Target, a Spo0E-like sporulation regulatory protein from Metabacillus sediminilitoris: MILRGILKLSNKIDAHRQDIPTLVQNKGISHPDVITTTQKLSEEIEIMQHIIDSIQSIKNNHTRKSDNESLKQDLRNINKYR

Starting antibody Fv, heavy-chain and light-chain variable domains: VH: DVQLQESGPSLVKPSQTLSLTCSVTGDSRKVAIWSWIRKFPGNRLEYMGFVTVDGLTSYNPSLKSRISITRDTSKNQYYLDLNSVTTEDTATYYCANIPFDYWGQGTLVTVSA VL: DIVLTQSPATLSVTPGNSVSLSCRASQSVGTSLHWYQQKSHESPRLLIKYASELQSGIPSRFSGSGSGTDFTLSINSVETEDFGMYFCQQTVGLTATFGGGTKLEIK

Modelled complex:
Amino acid sequence: MILRGILKLSNKIDAHRQDIPTLVQNKGISHPDVITTTQKLSEEIEIMQHIIDSIQSIKNNHTRKSDNESLKQDLRNINKYR
Amino acid sequence: DVQLQESGPSLVKPSQTLSLTCSVTGDSRKVAIWSWIRKFPGNRLEYMGFVTVDGLTSYNPSLKSRISITRDTSKNQYYLDLNSVTTEDTATYYCANIPFDYWGQGTLVTVSA
Amino acid sequence: DIVLTQSPATLSVTPGNSVSLSCRASQSVGTSLHWYQQKSHESPRLLIKYASELQSGIPSRFSGSGSGTDFTLSINSVETEDFGMYFCQQTVGLTATFGGGTKLEIK
Repeated sequence: MILRGILKLSNKIDAHRQDIPTLVQNKGISHPDVITTTQKLSEEIEIMQHIIDSIQSIKNNHTRKSDNESLKQDLRNINKYR
Repeated sequence: DVQLQESGPSLVKPSQTLSLTCSVTGDSRKVAIWSWIRKFPGNRLEYMGFVTVDGLTSYNPSLKSRISITRDTSKNQYYLDLNSVTTEDTATYYCANIPFDYWGQGTLVTVSA
Repeated sequence: DIVLTQSPATLSVTPGNSVSLSCRASQSVGTSLHWYQQKSHESPRLLIKYASELQSGIPSRFSGSGSGTDFTLSINSVETEDFGMYFCQQTVGLTATFGGGTKLEIK
């Protein structure tokens, strides 16, 4: 549920990041499609950073063992966007 | 709204690295591409390059390997390093978003012995 | 490199009169040309984007036209707060280029 949502967000981030250089080259840096795509990427990264911060807060203060193993896997998938 | 503020030294010696910071406050979600522009004596504006929130950069070829634009998203700060400066690099330096609708106030940097 | 040539370099006008500022590109920029105002000791302010789109918050006395290589910024009934520098900018591809500017001054 939350893990599946994190993976979907990671895939959106990857897709938008891969699209931006081509959009800039083809349409110019100020084109509305470039601006819109980079704004979506910025929002997705902000949400992901909030999730990472929340996971680290839970890890530092109090975590159950089963929650900890699930969080470790998600952290590996997320850290490539830091 | 979004507010941009440049900071850094106002005097740099030739051959040194000019280092500036752009600090962003307010609704930073509305801006995702950050650029540096400079204005030379005589009112000539030069676009220097950009960085995205995820670290993708692009630089004006006229600056080649002398320029580096980096970021720290946890601090909402964006940085300019310009290496091996000469007196020709004396200018007012601005940070701005792309599509250039938010600008900092500008900071004058003088390169002098 | 794309060169933007602005003319005239200086334009003297009495408040209330209308003016036009020219920007010419060395090669086609389509409609990826933008106009900025910069008053003394201020940062540039975006006026017109994509040749003719008025930026939010800019008075309707400002307008832009053109495409390709020839562009015009028009100011109907110039007001005293309009004096200052005006720059055009192209954003084709990865690098922006600014024109040399037109100074609008009181006559």

The site is a mostly helical surface. On the target, R17, I20, P21, V24 and Q25 lead into a loop running from G28 to H31, followed by a helical stretch that presents P32, I35, T38, Q39, L41, S42, I45 and E46. Residues are numbered sequentially along each chain, not by an antibody scheme.

Every structure and binding outcome here comes from computation, not measurement. Each mutant is made from, and compared with, the best design so far, called the template.

## Heavy-chain L56P

Heavy-chain L56P makes a poorer predicted binder. In the template, this CDR-H2 leucine lies against the target's I20 and P21. Proline is shorter and restricts the backbone, so it may give up that hydrophobic contact, though the mutant cannot be placed reliably on the target.

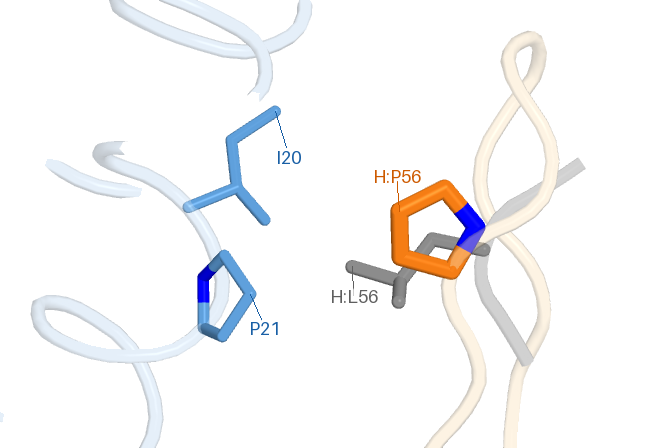
Heavy-chain L56P beside target I20 and P21, with the old side chain gray, the new one orange and target residues blue. Throughout, dashed lines are the polar contacts of just the one model drawn; the text counts only contacts that most of the models share.

## Heavy-chain I98L and P99L

With heavy-chain I98L and P99L together, computed binding goes down. These CDR-H3 positions originally meet the target's I29 and I35, respectively. Leucine keeps both hydrophobic but changes their shape, which may matter here. The new arrangement is uncertain, and neither substitution can be blamed alone.

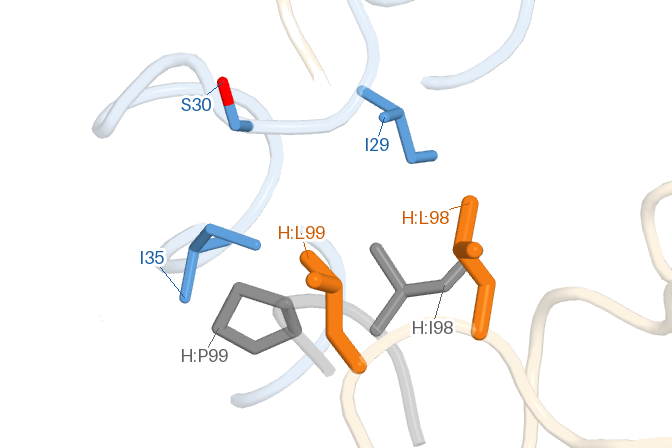
Heavy-chain I98L and P99L near target I29, S30 and I35.

## Heavy-chain A32P and light-chain T95N

Combining heavy-chain A32P with light-chain T95N leaves predicted binding about the same. A32, in CDR-H1, rests on the target's T38, while T95, in CDR-L3, has no lasting contact. The mutant's model is too uncertain to explain the result, and the template stays.

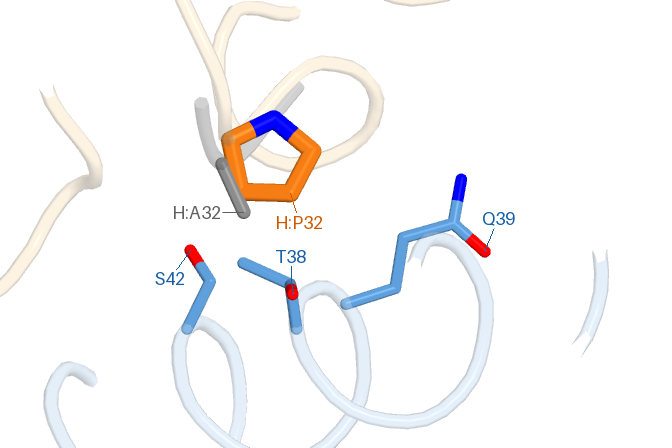
Heavy-chain A32P near target T38, Q39 and S42.

## Heavy-chain P99I

Heavy-chain P99I is expected to reduce affinity. Isoleucine could in principle replace proline's hydrophobic contact with the target's I35, but no dependable model shows this. Proline's compact ring and constrained backbone may matter more than hydrophobicity alone.

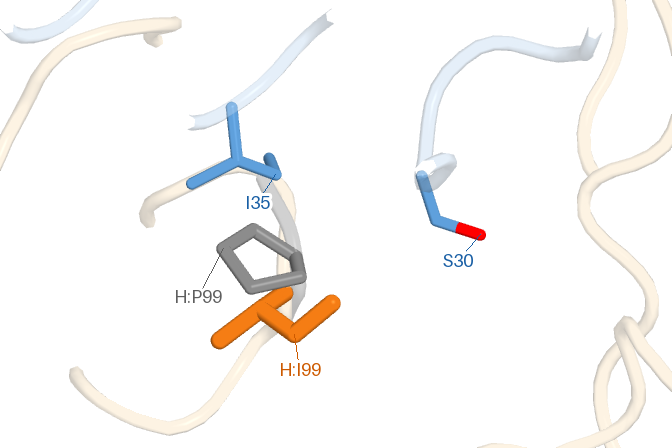
Heavy-chain P99I near target S30 and I35.

## Heavy-chain G55E

Computed binding is essentially unchanged by heavy-chain G55E. This CDR-H2 glycine makes no regular contact with the target, so the added charge may simply face solvent, although its placement is unresolved. The substitution is not kept.

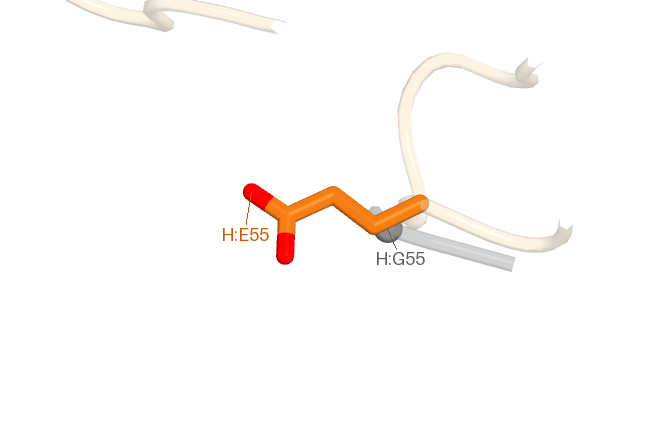
Heavy-chain G55E, with no target residue close enough to draw.

## Heavy-chain I33F

Predicted binding is weaker with heavy-chain I33F. The CDR-H1 isoleucine sits against the target's T38. A rigid aromatic ring may be too bulky for that space, but the mutant's contacts cannot be established.

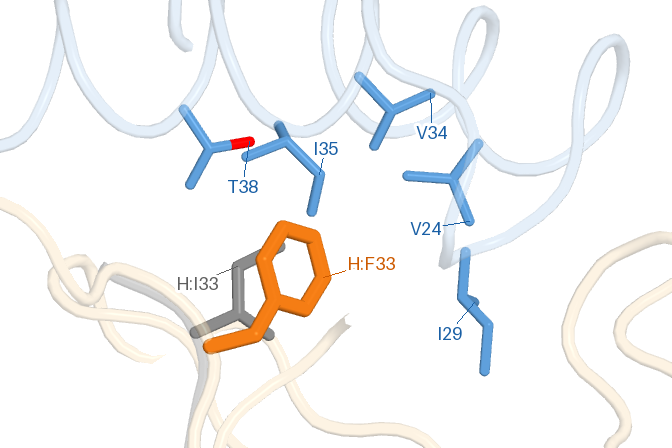
Heavy-chain I33F amid target V24, I29, V34, I35 and T38.

## Heavy-chain D54L

Heavy-chain D54L yields a poorer predicted binder. The CDR-H2 aspartate forms a salt bridge with the target's R17 and also touches L41 and I45. Leucine might suit those hydrophobic neighbours, but it cannot pair with arginine. Lost charge pairing is a plausible cause, though the mutant's position is unclear.

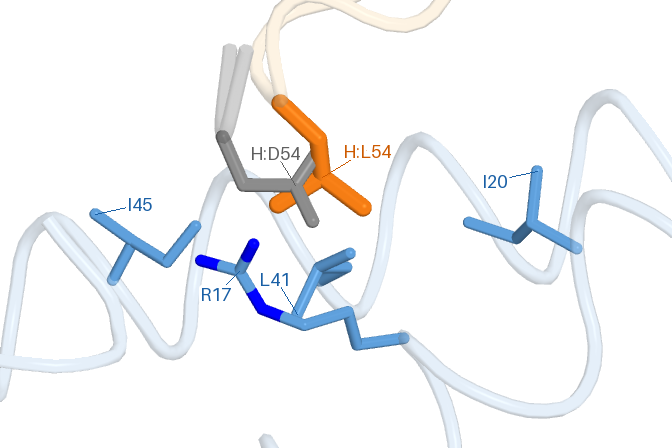
Heavy-chain D54L near target R17, I20, L41 and I45.

## Light-chain V92T

Light-chain V92T is expected to enhance affinity. The CDR-L3 valine only grazes the target's G28, and threonine brushes both K27 and G28. It keeps valine's branched shape while adding a hydroxyl, which may suit an exposed edge, but such faint contacts do not explain the gain. This mutant becomes the template.

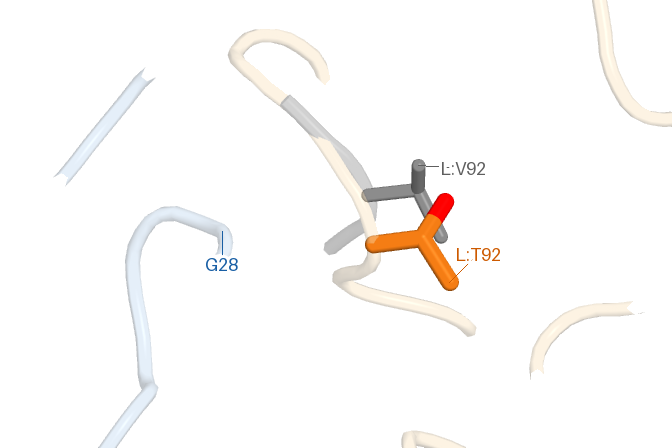
Light-chain V92T beside target G28.

## Light-chain G93T

Computed binding goes down with light-chain G93T. The glycine's backbone hydrogen-bonds to the backbone of the target's I29. A branched side chain could hinder that close approach or change the turn of CDR-L3, although the model is too unsure to show either.

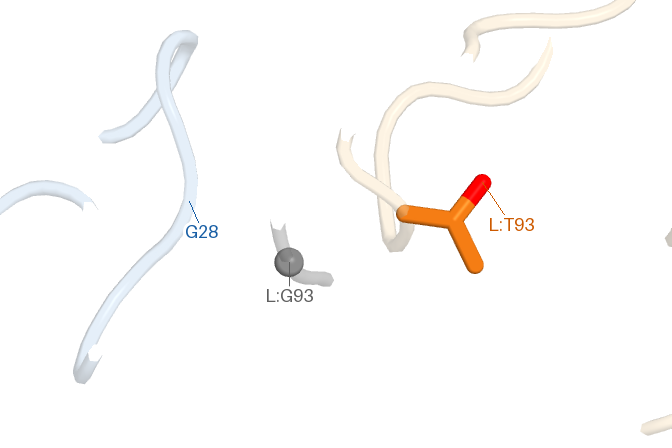
Light-chain G93T beside target G28.

## Heavy-chain I98K and light-chain T91R

The pair heavy-chain I98K and light-chain T91R gives weaker predicted binding. Both original residues contact the target's I29 and S30, and T91 also hydrogen-bonds to S30. Long, positively charged side chains seem ill suited to these uncharged partners. Without a reliable model or separate mutants, their effects cannot be told apart.

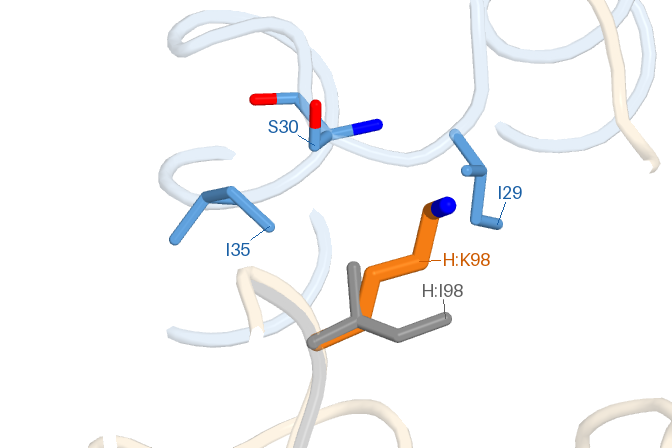
Heavy-chain I98K, laid onto the earlier design's pose, near target I29, S30 and I35.

## Heavy-chain D54L on the V92T template

In this background, heavy-chain D54L makes a far poorer predicted binder. It again removes the salt bridge to the target's R17, and again no trustworthy arrangement emerges. The repeat supports the inference that charge matters more here than extra hydrophobic surface beside L41 and I45.

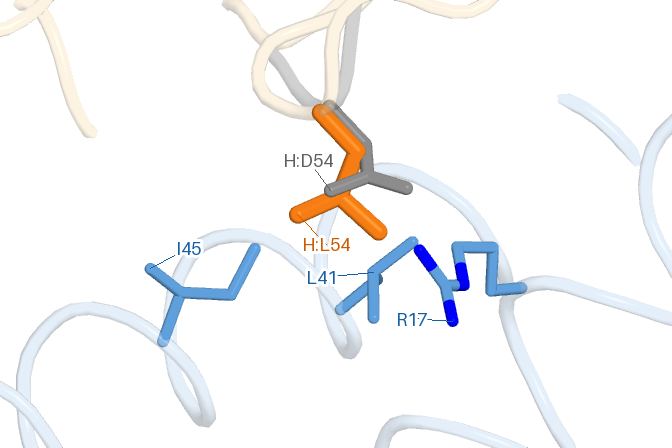
Heavy-chain D54L near target R17, L41 and I45.

## Heavy-chain A32N and F50L

With heavy-chain A32N and F50L, computed binding goes up. Where alanine only touched the target's T38, asparagine lies against T38 and Q39 and hydrogen-bonds to Q39 and S42. Its amide can both donate and accept, which suits this polar patch.

In CDR-H2, leucine keeps phenylalanine's contact with target I29. Heavy-chain Y47 and F100 now reach I29 too, while heavy-chain R29 loses touch with target E46. Either substitution could account for the gain, and both enter the template.

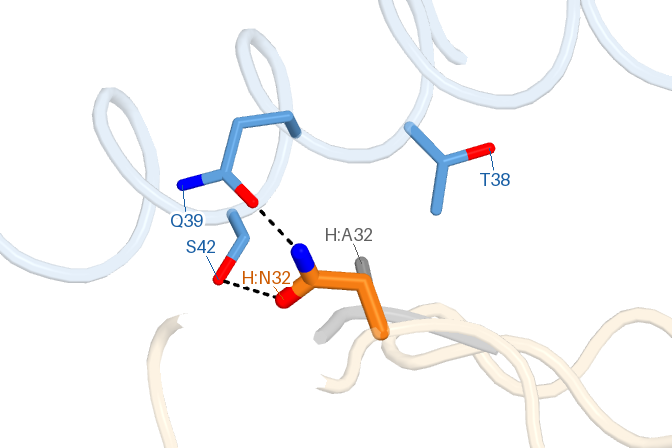
Heavy-chain A32N near target T38, Q39 and S42.

## Heavy-chain P99G

Predicted binding is much weaker with heavy-chain P99G. Glycine removes the ring that meets the target's I35 and frees the backbone. The resulting structure is uncertain, but since larger replacements also fare poorly, proline's particular geometry seems important.

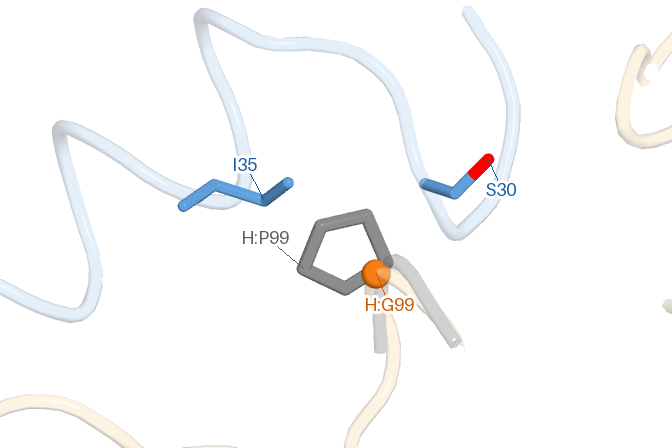
Heavy-chain P99G near target S30 and I35.

## Light-chain L94W

Light-chain L94W produces a better predicted binder. The CDR-L3 leucine contacts the target's V24 and Q25, whereas tryptophan spans P21, V24 and I29. Its broad ring system plausibly covers this hydrophobic patch more fully. The gain comes even though heavy-chain Y47 and F100 lose contact with I29, and heavy-chain L56 with P21. The substitution is carried forward.

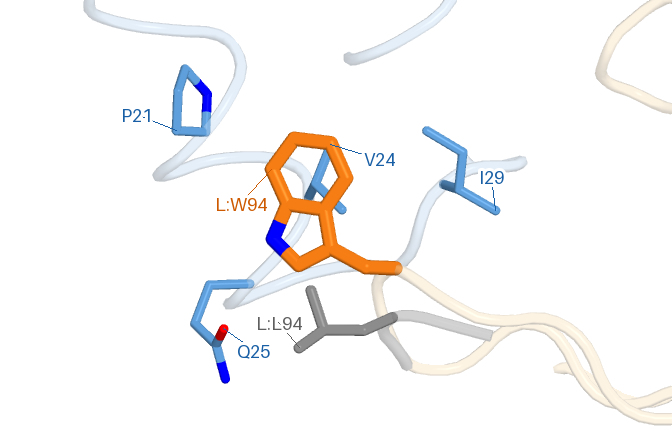
Light-chain L94W near target P21, V24, Q25 and I29.

## Heavy-chain F100I

Heavy-chain F100I is expected to reduce affinity greatly. The phenylalanine only skims the target's S30, and isoleucine has no consistent contact, while heavy-chain I33 picks up one with target I29. These small changes do not explain so large a loss. The ring may instead support CDR-H3 or the pairing of the antibody's domains.

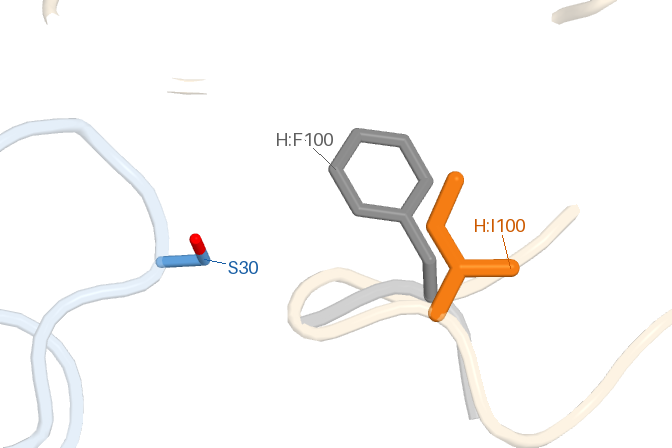
Heavy-chain F100I near target S30.

## Light-chain W94Y

Computed binding goes down with light-chain W94Y. Tyrosine still covers the target's P21 and V24, adds Q25 and hydrogen-bonds to the P21 backbone, but it no longer reaches I29. Leucine here does not reach I29 either, suggesting that tryptophan's span is worth more than the new hydrogen bond.

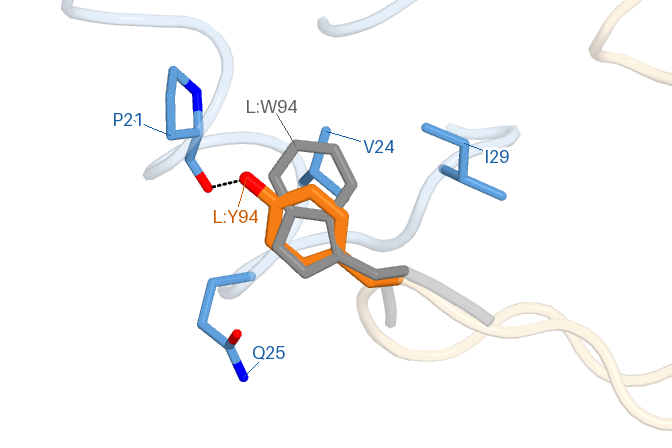
Light-chain W94Y near target P21, V24, Q25 and I29.

## Heavy-chain N32Q and P99Y

Together, heavy-chain N32Q and P99Y make a much poorer predicted binder. Glutamine still touches the target's T38 and Q39 but lacks the hydrogen bonds to Q39 and S42, perhaps because its amide extends too far. Tyrosine keeps the I35 contact without proline's backbone constraint. Light-chain Y50 and T91 gain hydrogen bonds to target S30, evidently without compensating. Either substitution, or both, may cause the loss.

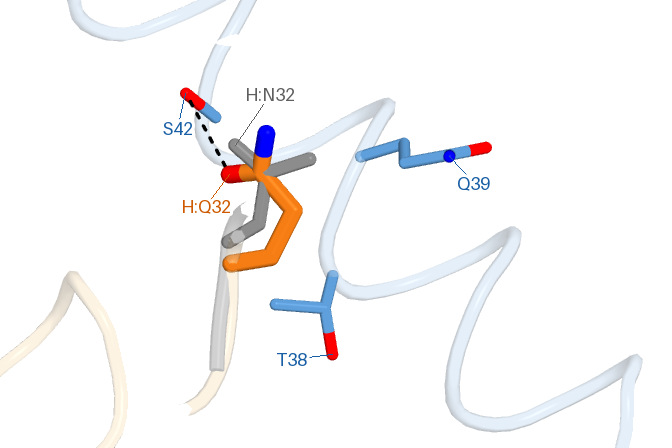
Heavy-chain N32Q near target T38, Q39 and S42.

## Light-chain Y50T

Predicted binding holds roughly steady with light-chain Y50T. The CDR-L2 tyrosine hydrogen-bonds to the backbone of the target's S30 and H31 and leans on P32, and threonine keeps none of this. Meanwhile, light-chain T91 gains a hydrogen bond to target S30 and heavy-chain D54 a contact with I45, which may offset the loss. The template retains tyrosine.

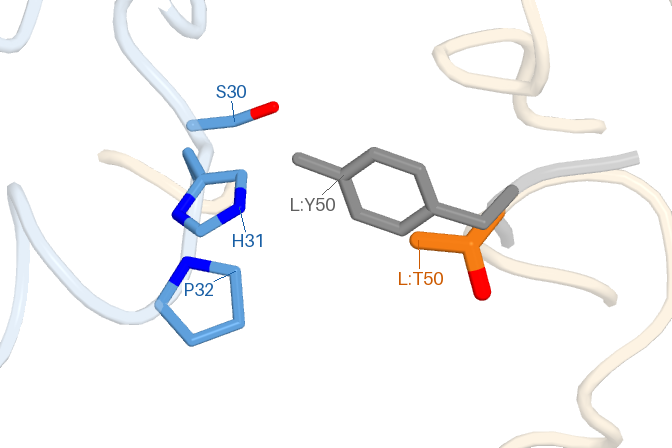
Light-chain Y50T near target S30, H31 and P32.

## What the predictions favor

The best design carries heavy-chain A32N and F50L with light-chain V92T and L94W. It is a far better predicted binder than the start, though its modelled interface is only moderately certain.

Final sequence: VH: DVQLQESGPSLVKPSQTLSLTCSVTGDSRKVNIWSWIRKFPGNRLEYMGLVTVDGLTSYNPSLKSRISITRDTSKNQYYLDLNSVTTEDTATYYCANIPFDYWGQGTLVTVSA VL: DIVLTQSPATLSVTPGNSVSLSCRASQSVGTSLHWYQQKSHESPRLLIKYASELQSGIPSRFSGSGSGTDFTLSINSVETEDFGMYFCQQTTGWTATFGGGTKLEIK

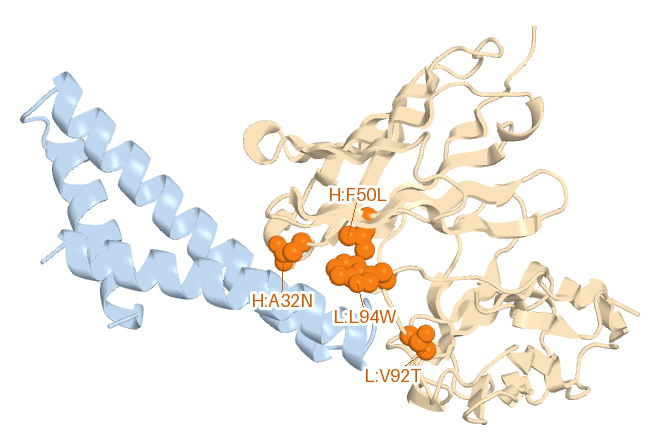
The final complex, with the target pale blue, the antibody pale orange and side chains that differ from the start as orange spheres.

The predictions favor hydrophobic cover around the target's I29, supplied by heavy-chain L50 and I98 and by light-chain W94, which also spans P21 and V24. Beside it, they favor glycine at light-chain 93 for backbone pairing with I29, and threonine over valine at light-chain 92.

Along the target's helices, they favor an acidic heavy-chain 54 facing R17, isoleucine at heavy-chain 33 against T38, and proline at heavy-chain 99 against I35. A short amide at heavy-chain 32 appears to suit Q39 and S42, though it is only tested alongside F50L. Heavy-chain F100 is worth keeping despite little direct contact, whereas light-chain Y50 appears replaceable.

The predictions argue against losing the charge opposite R17, replacing heavy-chain P99, putting proline at heavy-chain 56, adding bulk at heavy-chain 33 or light-chain 93, and placing long basic side chains together against I29 and S30.